User: How does this starting design sit on its target, the DUF4369 domain-containing protein from Flavobacterium?

Target: MKALKLQIILFLTILSFSVNAQQHLKLNFKRIDLTYYQTNGNQPKINVTVYAQINEYGIVTVHLNGNNGLKFYRYQLSNELTSQINSLMIGKKSLEKQLVKTKMDAGKHYAGTYNFIAFDNQELCFVEPYMSNAFNVIFNQLEDVILKQSEKAEIDNPKFEIREIEKRVLIEHKKSTYLPKIVQSPSIK

Starting minibinder: GLTLLQQMQAKRLIFKTLKDLFDKGKYKNSKDAYEKVKKEVEKKFPDRYLKYMAEFMKREYGIS

A model of the two together, with the target as the first chain:
Amino acid sequence: MKALKLQIILFLTILSFSVNAQQHLKLNFKRIDLTYYQTNGNQPKINVTVYAQINEYGIVTVHLNGNNGLKFYRYQLSNELTSQINSLMIGKKSLEKQLVKTKMDAGKHYAGTYNFIAFDNQELCFVEPYMSNAFNVIFNQLEDVILKQSEKAEIDNPKFEIREIEKRVLIEHKKSTYLPKIVQSPSIK
Amino acid sequence: GLTLLQQMQAKRLIFKTLKDLFDKGKYKNSKDAYEKVKKEVEKKFPDRYLKYMAEFMKREYGIS
Repeated sequence: MKALKLQIILFLTILSFSVNAQQHLKLNFKRIDLTYYQTNGNQPKINVTVYAQINEYGIVTVHLNGNNGLKFYRYQLSNELTSQINSLMIGKKSLEKQLVKTKMDAGKHYAGTYNFIAFDNQELCFVEPYMSNAFNVIFNQLEDVILKQSEKAEIDNPKFEIREIEKRVLIEHKKSTYLPKIVQSPSIK
Repeated sequence: GLTLLQQMQAKRLIFKTLKDLFDKGKYKNSKDAYEKVKKEVEKKFPDRYLKYMAEFMKREYGIS
């Protein structure tokens, strides 16, 4: 009788410990910034369509300037995605290691749509064809979170300084000689 | 049409397929590349995605 009650208490105590051990993992970075932006080829201005800020606790805050107006969201990264981000970005110059060569004609860019990512002190302007598969798998999962547009996750304006984000992105964009140039539609034989 | 998320999910398949075709040289011309991408999209997505695919490929990669 007493032994069974002690076994139940021990079991419930172990279950509580296991549940507590499944708390949110931290990112190895204090902040991750993600920006979807557009330029034109003749007089480059940065037009930010999506900005997402992710803190070390995996809280994702989104500024979305879409066709249906300005919307704002807050999400929580899963522990699985947090772990994958941490594993991908080990060591120095981790973003530069994700650049790859491709025979895809991504050296031509017809829409002028680009991406910006920053992990604390590292930053990169990129297009998906120039990034590794391992990076793109994780980037696409981040996209799924950022672009969910869940009504239940909608928040009031977080008051991000979008003009400062545009300036930061423009500086990095101008340094990025590897990015594809915006071109007219090609001649197709 | 498609939601923004649906567009991005289709984009990932289109991009992955095109990159593989170009990197391995497994296409004869733009029309052949288009048809190979179309087959992959048809396997994974409903037919309503084909309009988005056509617009995306023309807009982003100049393929039609």

Expert: The binder's first helix makes most of the contacts. Leu4 and Met8 rest on the target's Leu147, Arg12 forms salt bridges with its Glu143 and Asp144, and Phe15 lies against its Glu128 and Pro129. Binder Leu18, Phe22 and third-helix Tyr61 gather around the target's Met104, while Asp23 hydrogen-bonds to its Thr102. All structures and outcomes here are computed predictions, untested by experiment.

User: What happens with binder Met8 to Lys, Phe15 to Glu, Lys26 to Glu and Ser64 to Asn?

Expert: By the model, this candidate is far more likely to bind, and it becomes the parent sequence. Lys8 keeps methionine's contact with the target's Leu147, adds its Tyr36 and forms a salt bridge with its Glu143. Lysine plausibly suits a greasy patch bordered by acid, though no change is tested alone. Glu15 trades the target's Glu128 for Met104, and loop positions 26 and 64 make no lasting contact.

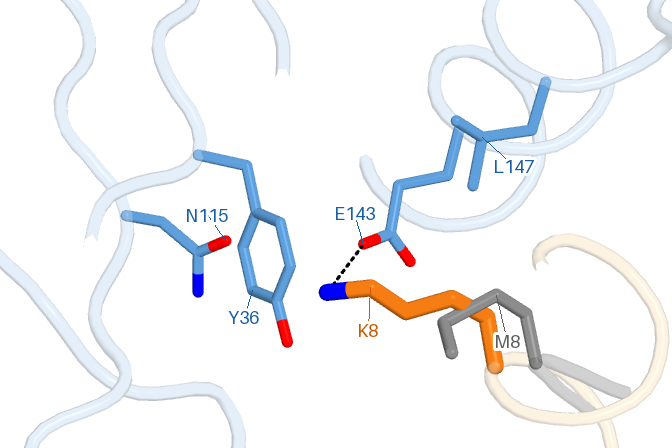
Met8 to Lys beside target Tyr36, Glu143 and Leu147, with the old side chain gray, the new orange and the target blue. Dashes in these pictures mark polar contacts in a single prediction; a bond that most other predictions lack is treated as absent in the text.

User: And Lys8 to Arg, Glu15 to Gln and Ser30 to Asn?

Expert: The predicted chance of binding is about the same, so the parent sequence stays. Arg8 keeps the packing and salt bridge and hydrogen-bonds to the target's Asn115, suggesting either long, positive side chain fits. Gln15 loses the target's Met104, Lys19 loses a backbone bond to its Pro129, and second-helix Asn30 stays off the interface.

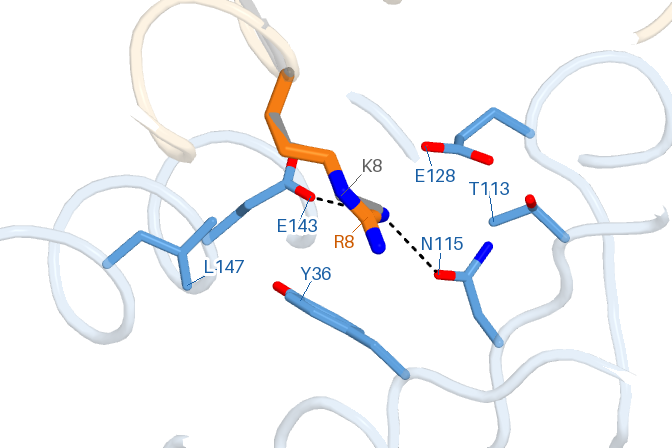
Lys8 to Arg near target Tyr36, Asn115 and Glu143.

User: What about Gln9 to Ile, Asp23 to Asn and Glu60 to Leu?

Expert: Binding becomes much less likely, and the model cannot place the binder reliably. In the parent sequence, Gln9 only grazes the target, Asp23 bonds to the target's Thr102 and Lys103 backbone, and third-helix Glu60 pairs backbone to backbone with its Tyr110. Losing the acids may matter, but the cause is unresolved.

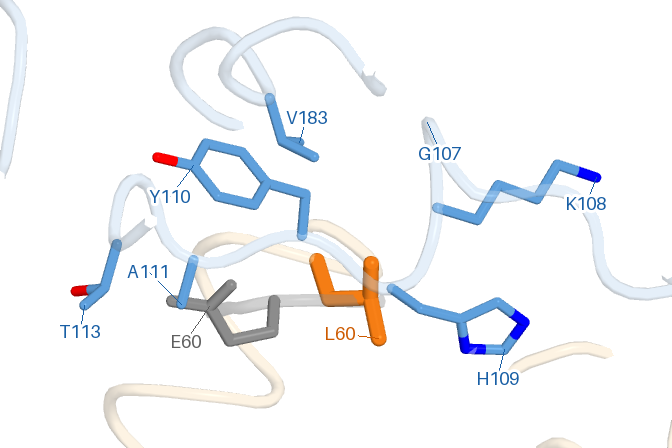
Glu60 to Leu near target His109, Tyr110 and Thr113.

User: Suppose Leu4 goes to Val, Lys8 to Phe, Gln9 to Ala and Glu60 to Asp?

Expert: The model rates that far less likely to bind. Phe8 still packs but cannot form a salt bridge with the target's Glu143, a possible cause. Val4 keeps the target's Leu147, while Ala9 and Leu5 lose its Asp144. Asp60 gains hydrogen bonds to its Thr113.

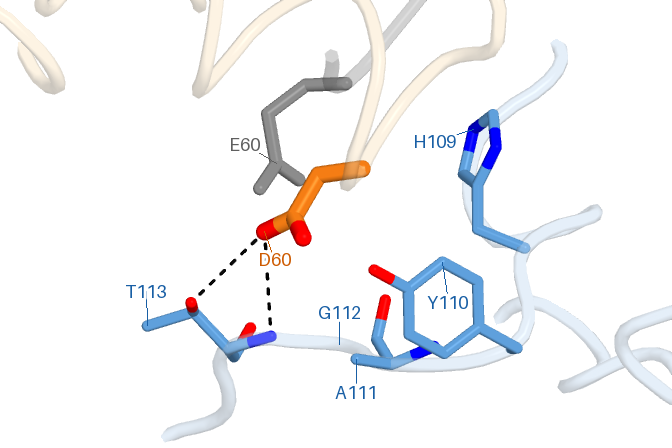
Glu60 to Asp beside target His109 and Thr113.

User: How about Leu4 to Phe, Gln9 to Met, Arg12 to Ser and Lys19 to Leu?

Expert: This candidate is much less likely to bind, by the model, with no dependable placement. Serine cannot reproduce Arg12's salt bridges, and leucine cannot make Lys19's hydrogen bonds to the target's backbone at Pro129 and Met131. Either loss could contribute.

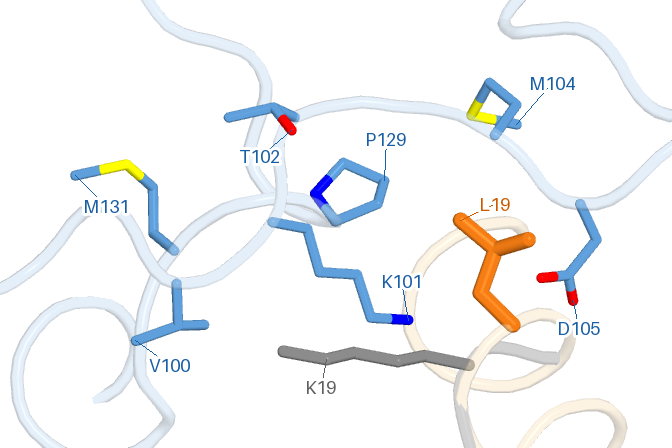
Lys19 to Leu near target Pro129 and Met131.

User: What comes of Lys19 to Asn, Asp23 to Trp and Gly62 to Gln?

Expert: Predicted binding is far less likely, and the binder sits differently. Asn19 moves to the target's Tyr110 and Ala111, Trp23 leaves its Thr102 for Met104 and Pro129, and loop residue Gln62 reaches its Ser185. A bulky ring probably cannot fill aspartate's polar role.

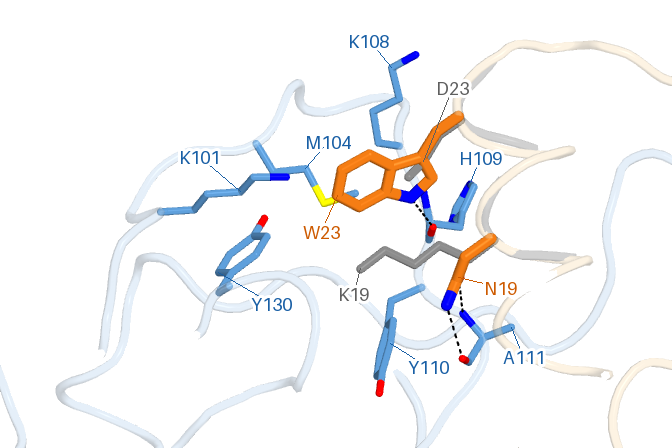
Asp23 to Trp and Lys19 to Asn near target Met104 and Tyr110, with the old binder overlaid on the new pose.

User: Take Leu4 to Trp, Asp23 to Glu and Glu60 to Phe.

Expert: The modelled likelihood of binding drops sharply. Glu23 keeps the charge but loses the bonds to the target's Thr102 and Lys103, so length seems to matter. Trp4 leaves the target's Leu147 for its Leu64 and Gly66, and Phe60 replaces a backbone bond with packing on its Tyr110 and Ala111.

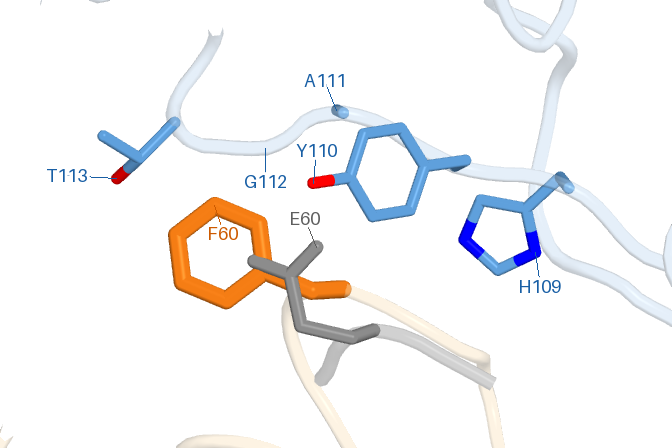
Glu60 to Phe beside target Tyr110 and Ala111.

User: And Asp20 to Glu, Phe22 to Met and Glu60 to Asp?

Expert: This one is more likely to bind, by the model, and becomes the parent sequence. The shorter Asp60 trades the Tyr110 bond for packing on the target's Gly112 and hydrogen bonds to its Thr113, backbone included. Met22 still meets the target's Met104, Glu20 has no stable contact, and Lys8 gains a bond to the target's Asn115. Asp60 is a plausible contributor, though it also appeared in a much poorer candidate.

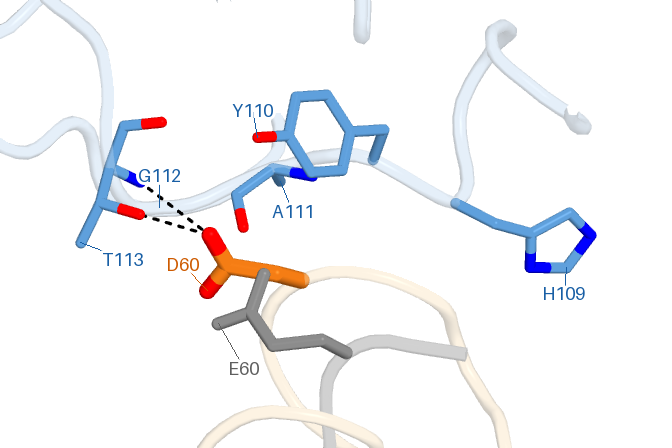
Glu60 to Asp beside target Gly112 and Thr113.

User: What about Thr3 to Leu, Lys11 to Ser, Arg12 to Leu and Arg59 to Asn?

Expert: The model finds binding much less likely and settles on no trustworthy arrangement. Binder positions 3, 11 and 59 only brush the target in the parent sequence. Suspicion therefore falls on Arg12, whose bonds to the target's Asn140, Glu143 and Asp144 leucine cannot make.

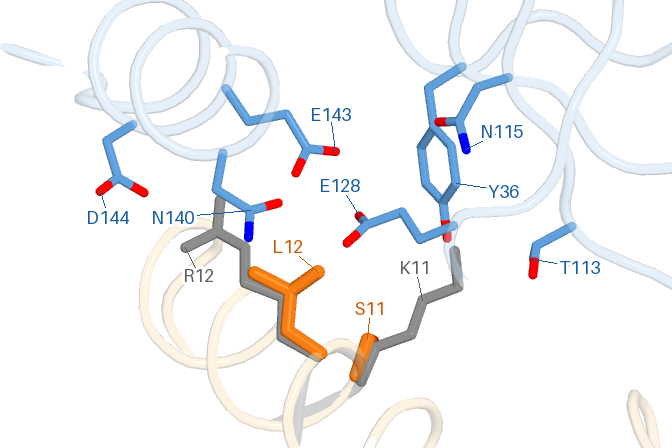
Arg12 to Leu and Lys11 to Ser near target Asn140, Glu143 and Asp144, overlaid on the earlier pose.

User: Then Lys8 to Ile, Lys19 to Glu, Asp60 to Gly and Tyr61 to Arg?

Expert: These make predicted binding far less likely and leave the placement uncertain. The side chains that bridged the target's Glu143, bonded to its Thr113 and packed on its Pro129 and Met104 are all replaced together, so none can be singled out.

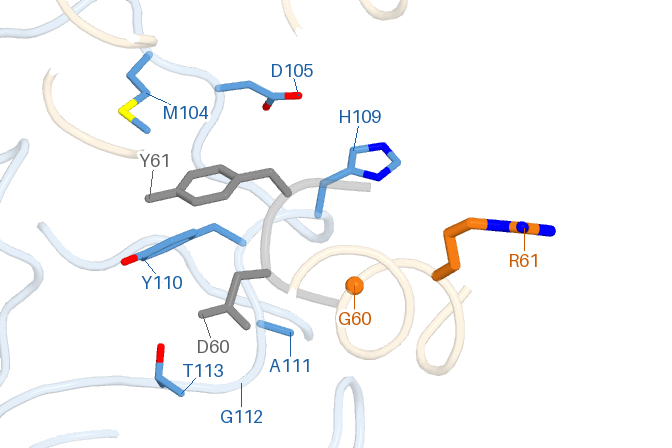
Tyr61 to Arg and Asp60 to Gly near target Met104 and Thr113, overlaid on the earlier pose.

User: How do Leu5 to Ala, Arg12 to Lys and Asp60 to Ser fare?

Expert: They leave the binder much less likely to bind, by the model, and without a reliable position. Lysine keeps Arg12's charge but lacks its branched hydrogen-bonding tip. Alanine offers less than Leu5 to pack on the target's Asp144 and Leu147, and Ser60 drops an acid, so the cause may be shared.

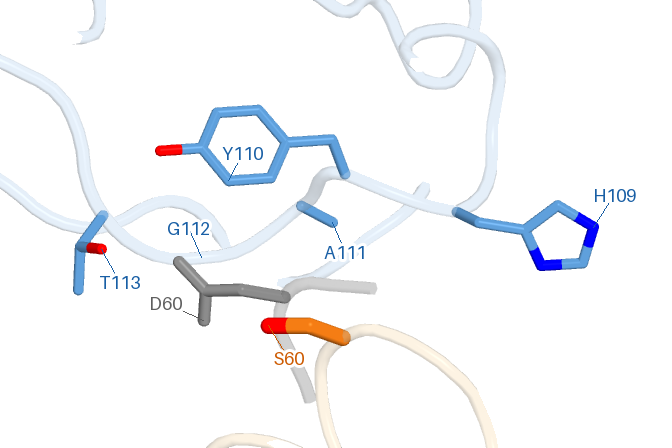
Asp60 to Ser near target Gly112 and Thr113, overlaid on the earlier pose.

User: Consider Leu5 to Met, Lys8 to Glu, Phe56 to Leu and Arg59 to Leu.

Expert: Binding looks far less likely to the model, which gives no dependable complex. Glu8 would put a negative charge where lysine paired with the target's Glu143, making repulsion a reasonable guess. Third-helix Phe56 and Arg59 had only glancing contacts.

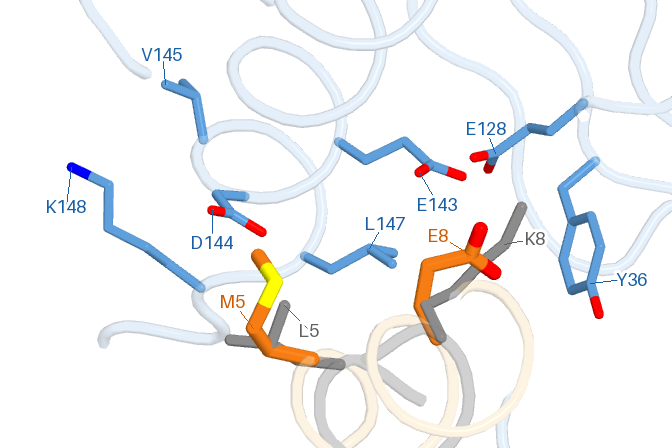
Lys8 to Glu and Leu5 to Met near target Glu143, Asp144 and Leu147, overlaid on the earlier pose.

User: What of Leu5 to Val, Gln9 to Met, Lys19 to Arg and Asp60 to Ser?

Expert: The predicted chance of binding falls steeply. Ser60 trades the target's Thr113 for its Tyr110 and Ala111, Val5 loses its Asp144, and Arg12 loses the bond to its Asn140 backbone. Arg19 gains bonds to the target's Pro129 and Met131 backbone, apparently without compensating. Met9 remains marginal.

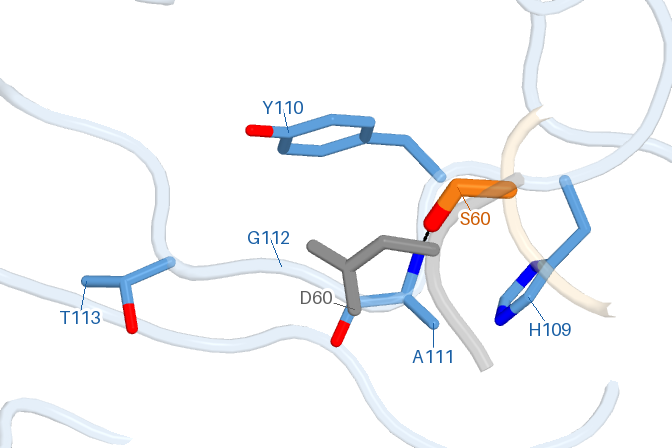
Asp60 to Ser beside target Tyr110, Ala111 and Thr113.

User: And Leu4 to Ile, Lys11 to Ser and Phe56 to Arg?

Expert: By the model, binding is much less likely. Ile4 keeps the target's Leu64 and adds its Leu147, but the binder shifts, pulling Asp60 off the target's Thr113 and Tyr61 off its Met104. Positions 11 and 56 hardly touched the target, so their contacts do not explain the movement.

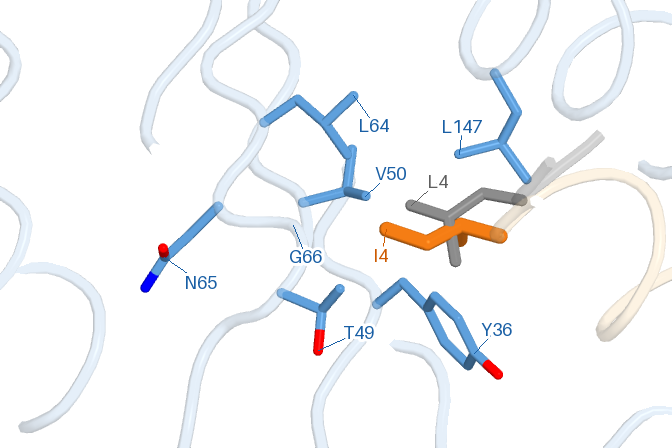
Leu4 to Ile between target Leu64 and Leu147.

User: What happens with Asp60 to Glu, Tyr61 to Phe and Gly62 to Pro?

Expert: That candidate is far less likely to bind in the prediction. The binder slides, the longer Glu60 loses the bonds to the target's Thr113, and Phe61 leaves its Met104 to join Pro62 against its His109. Binder Glu15 also ends up near the target's Glu128, where like charges may repel.

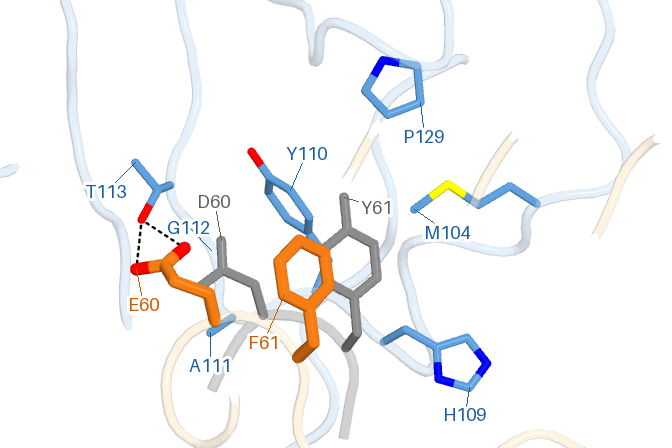
Asp60 to Glu and Tyr61 to Phe near target Met104, His109 and Thr113.

User: How about Leu2 to Phe, Lys11 to Leu, Phe56 to Ala and Arg59 to Tyr?

Expert: The model makes binding much less likely. Phe2 and Ala56 have no lasting contacts, while Leu11 finds the target's Tyr110 and Tyr59 its Ser185 and Pro186. The binder shifts, losing its bonds to the target's Asn115 and Thr113. Lightly touching residues may thus help hold it in register.

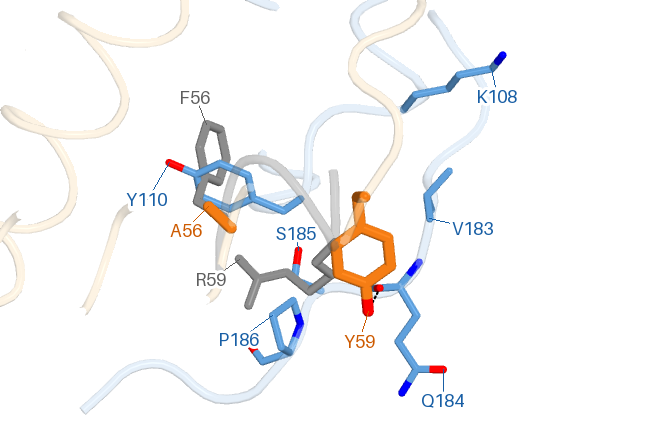
Arg59 to Tyr and Phe56 to Ala near target Ser185 and Pro186, with the old binder overlaid on the new pose.

User: And Lys8 to Met, Arg12 to Ile and Asp23 to Glu?

Expert: The result is far less likely to bind, by the model, with no reliable placement. Both positive charges facing the target's Glu143 disappear, probably a costly loss, and the acid that bonded to its Thr102 is lengthened.

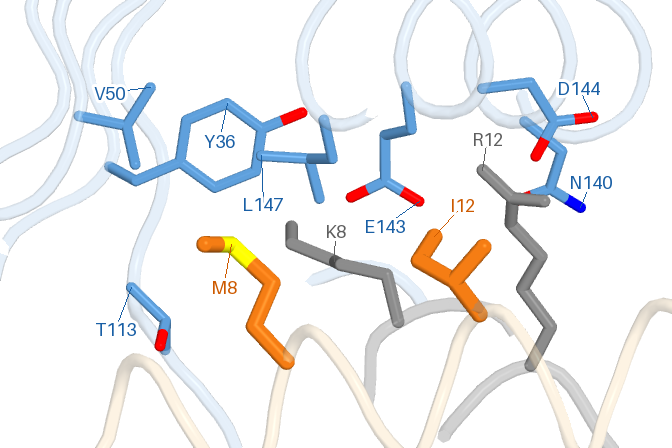
Lys8 to Met and Arg12 to Ile near target Asn140, Glu143 and Asp144.

User: Which design comes out best, and what does this target want?

Expert: The best carries Met8 to Lys, Phe15 to Glu, Asp20 to Glu, Phe22 to Met, Lys26 to Glu, Glu60 to Asp and Ser64 to Asn. The model is confident in its interface and rates it far more likely to bind than the start.

Final minibinder: GLTLLQQKQAKRLIEKTLKELMDKGEYKNSKDAYEKVKKEVEKKFPDRYLKYMAEFMKRDYGIN

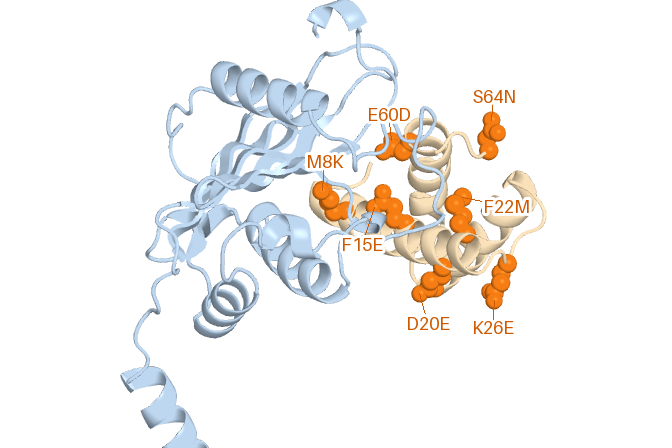
The final complex, with the target pale blue, the binder pale orange and side chains differing from the start as orange spheres.

The predictions favor lysine or arginine at binder position 8 and arginine at 12, facing the target's acidic helix at Glu143 and Asp144. They favor short acids at binder positions 23 and 60, hydrogen-bonding to the target's Thr102 and Thr113. Hydrophobic side chains supply the packing: binder Leu4 and Leu5 against the target's Leu64 and Leu147, and binder Leu18, Met22 and Tyr61 around its Met104. Binder Glu15 and Lys19 rest on its Pro129.

Since changes come in groups, individual effects remain inferences. The predictions argue against removing the positive charge at 8, replacing Arg12, altering either short acid, shrinking Leu5 or putting bulky rings at 4, and against accepting new contacts that displace existing hydrogen bonds.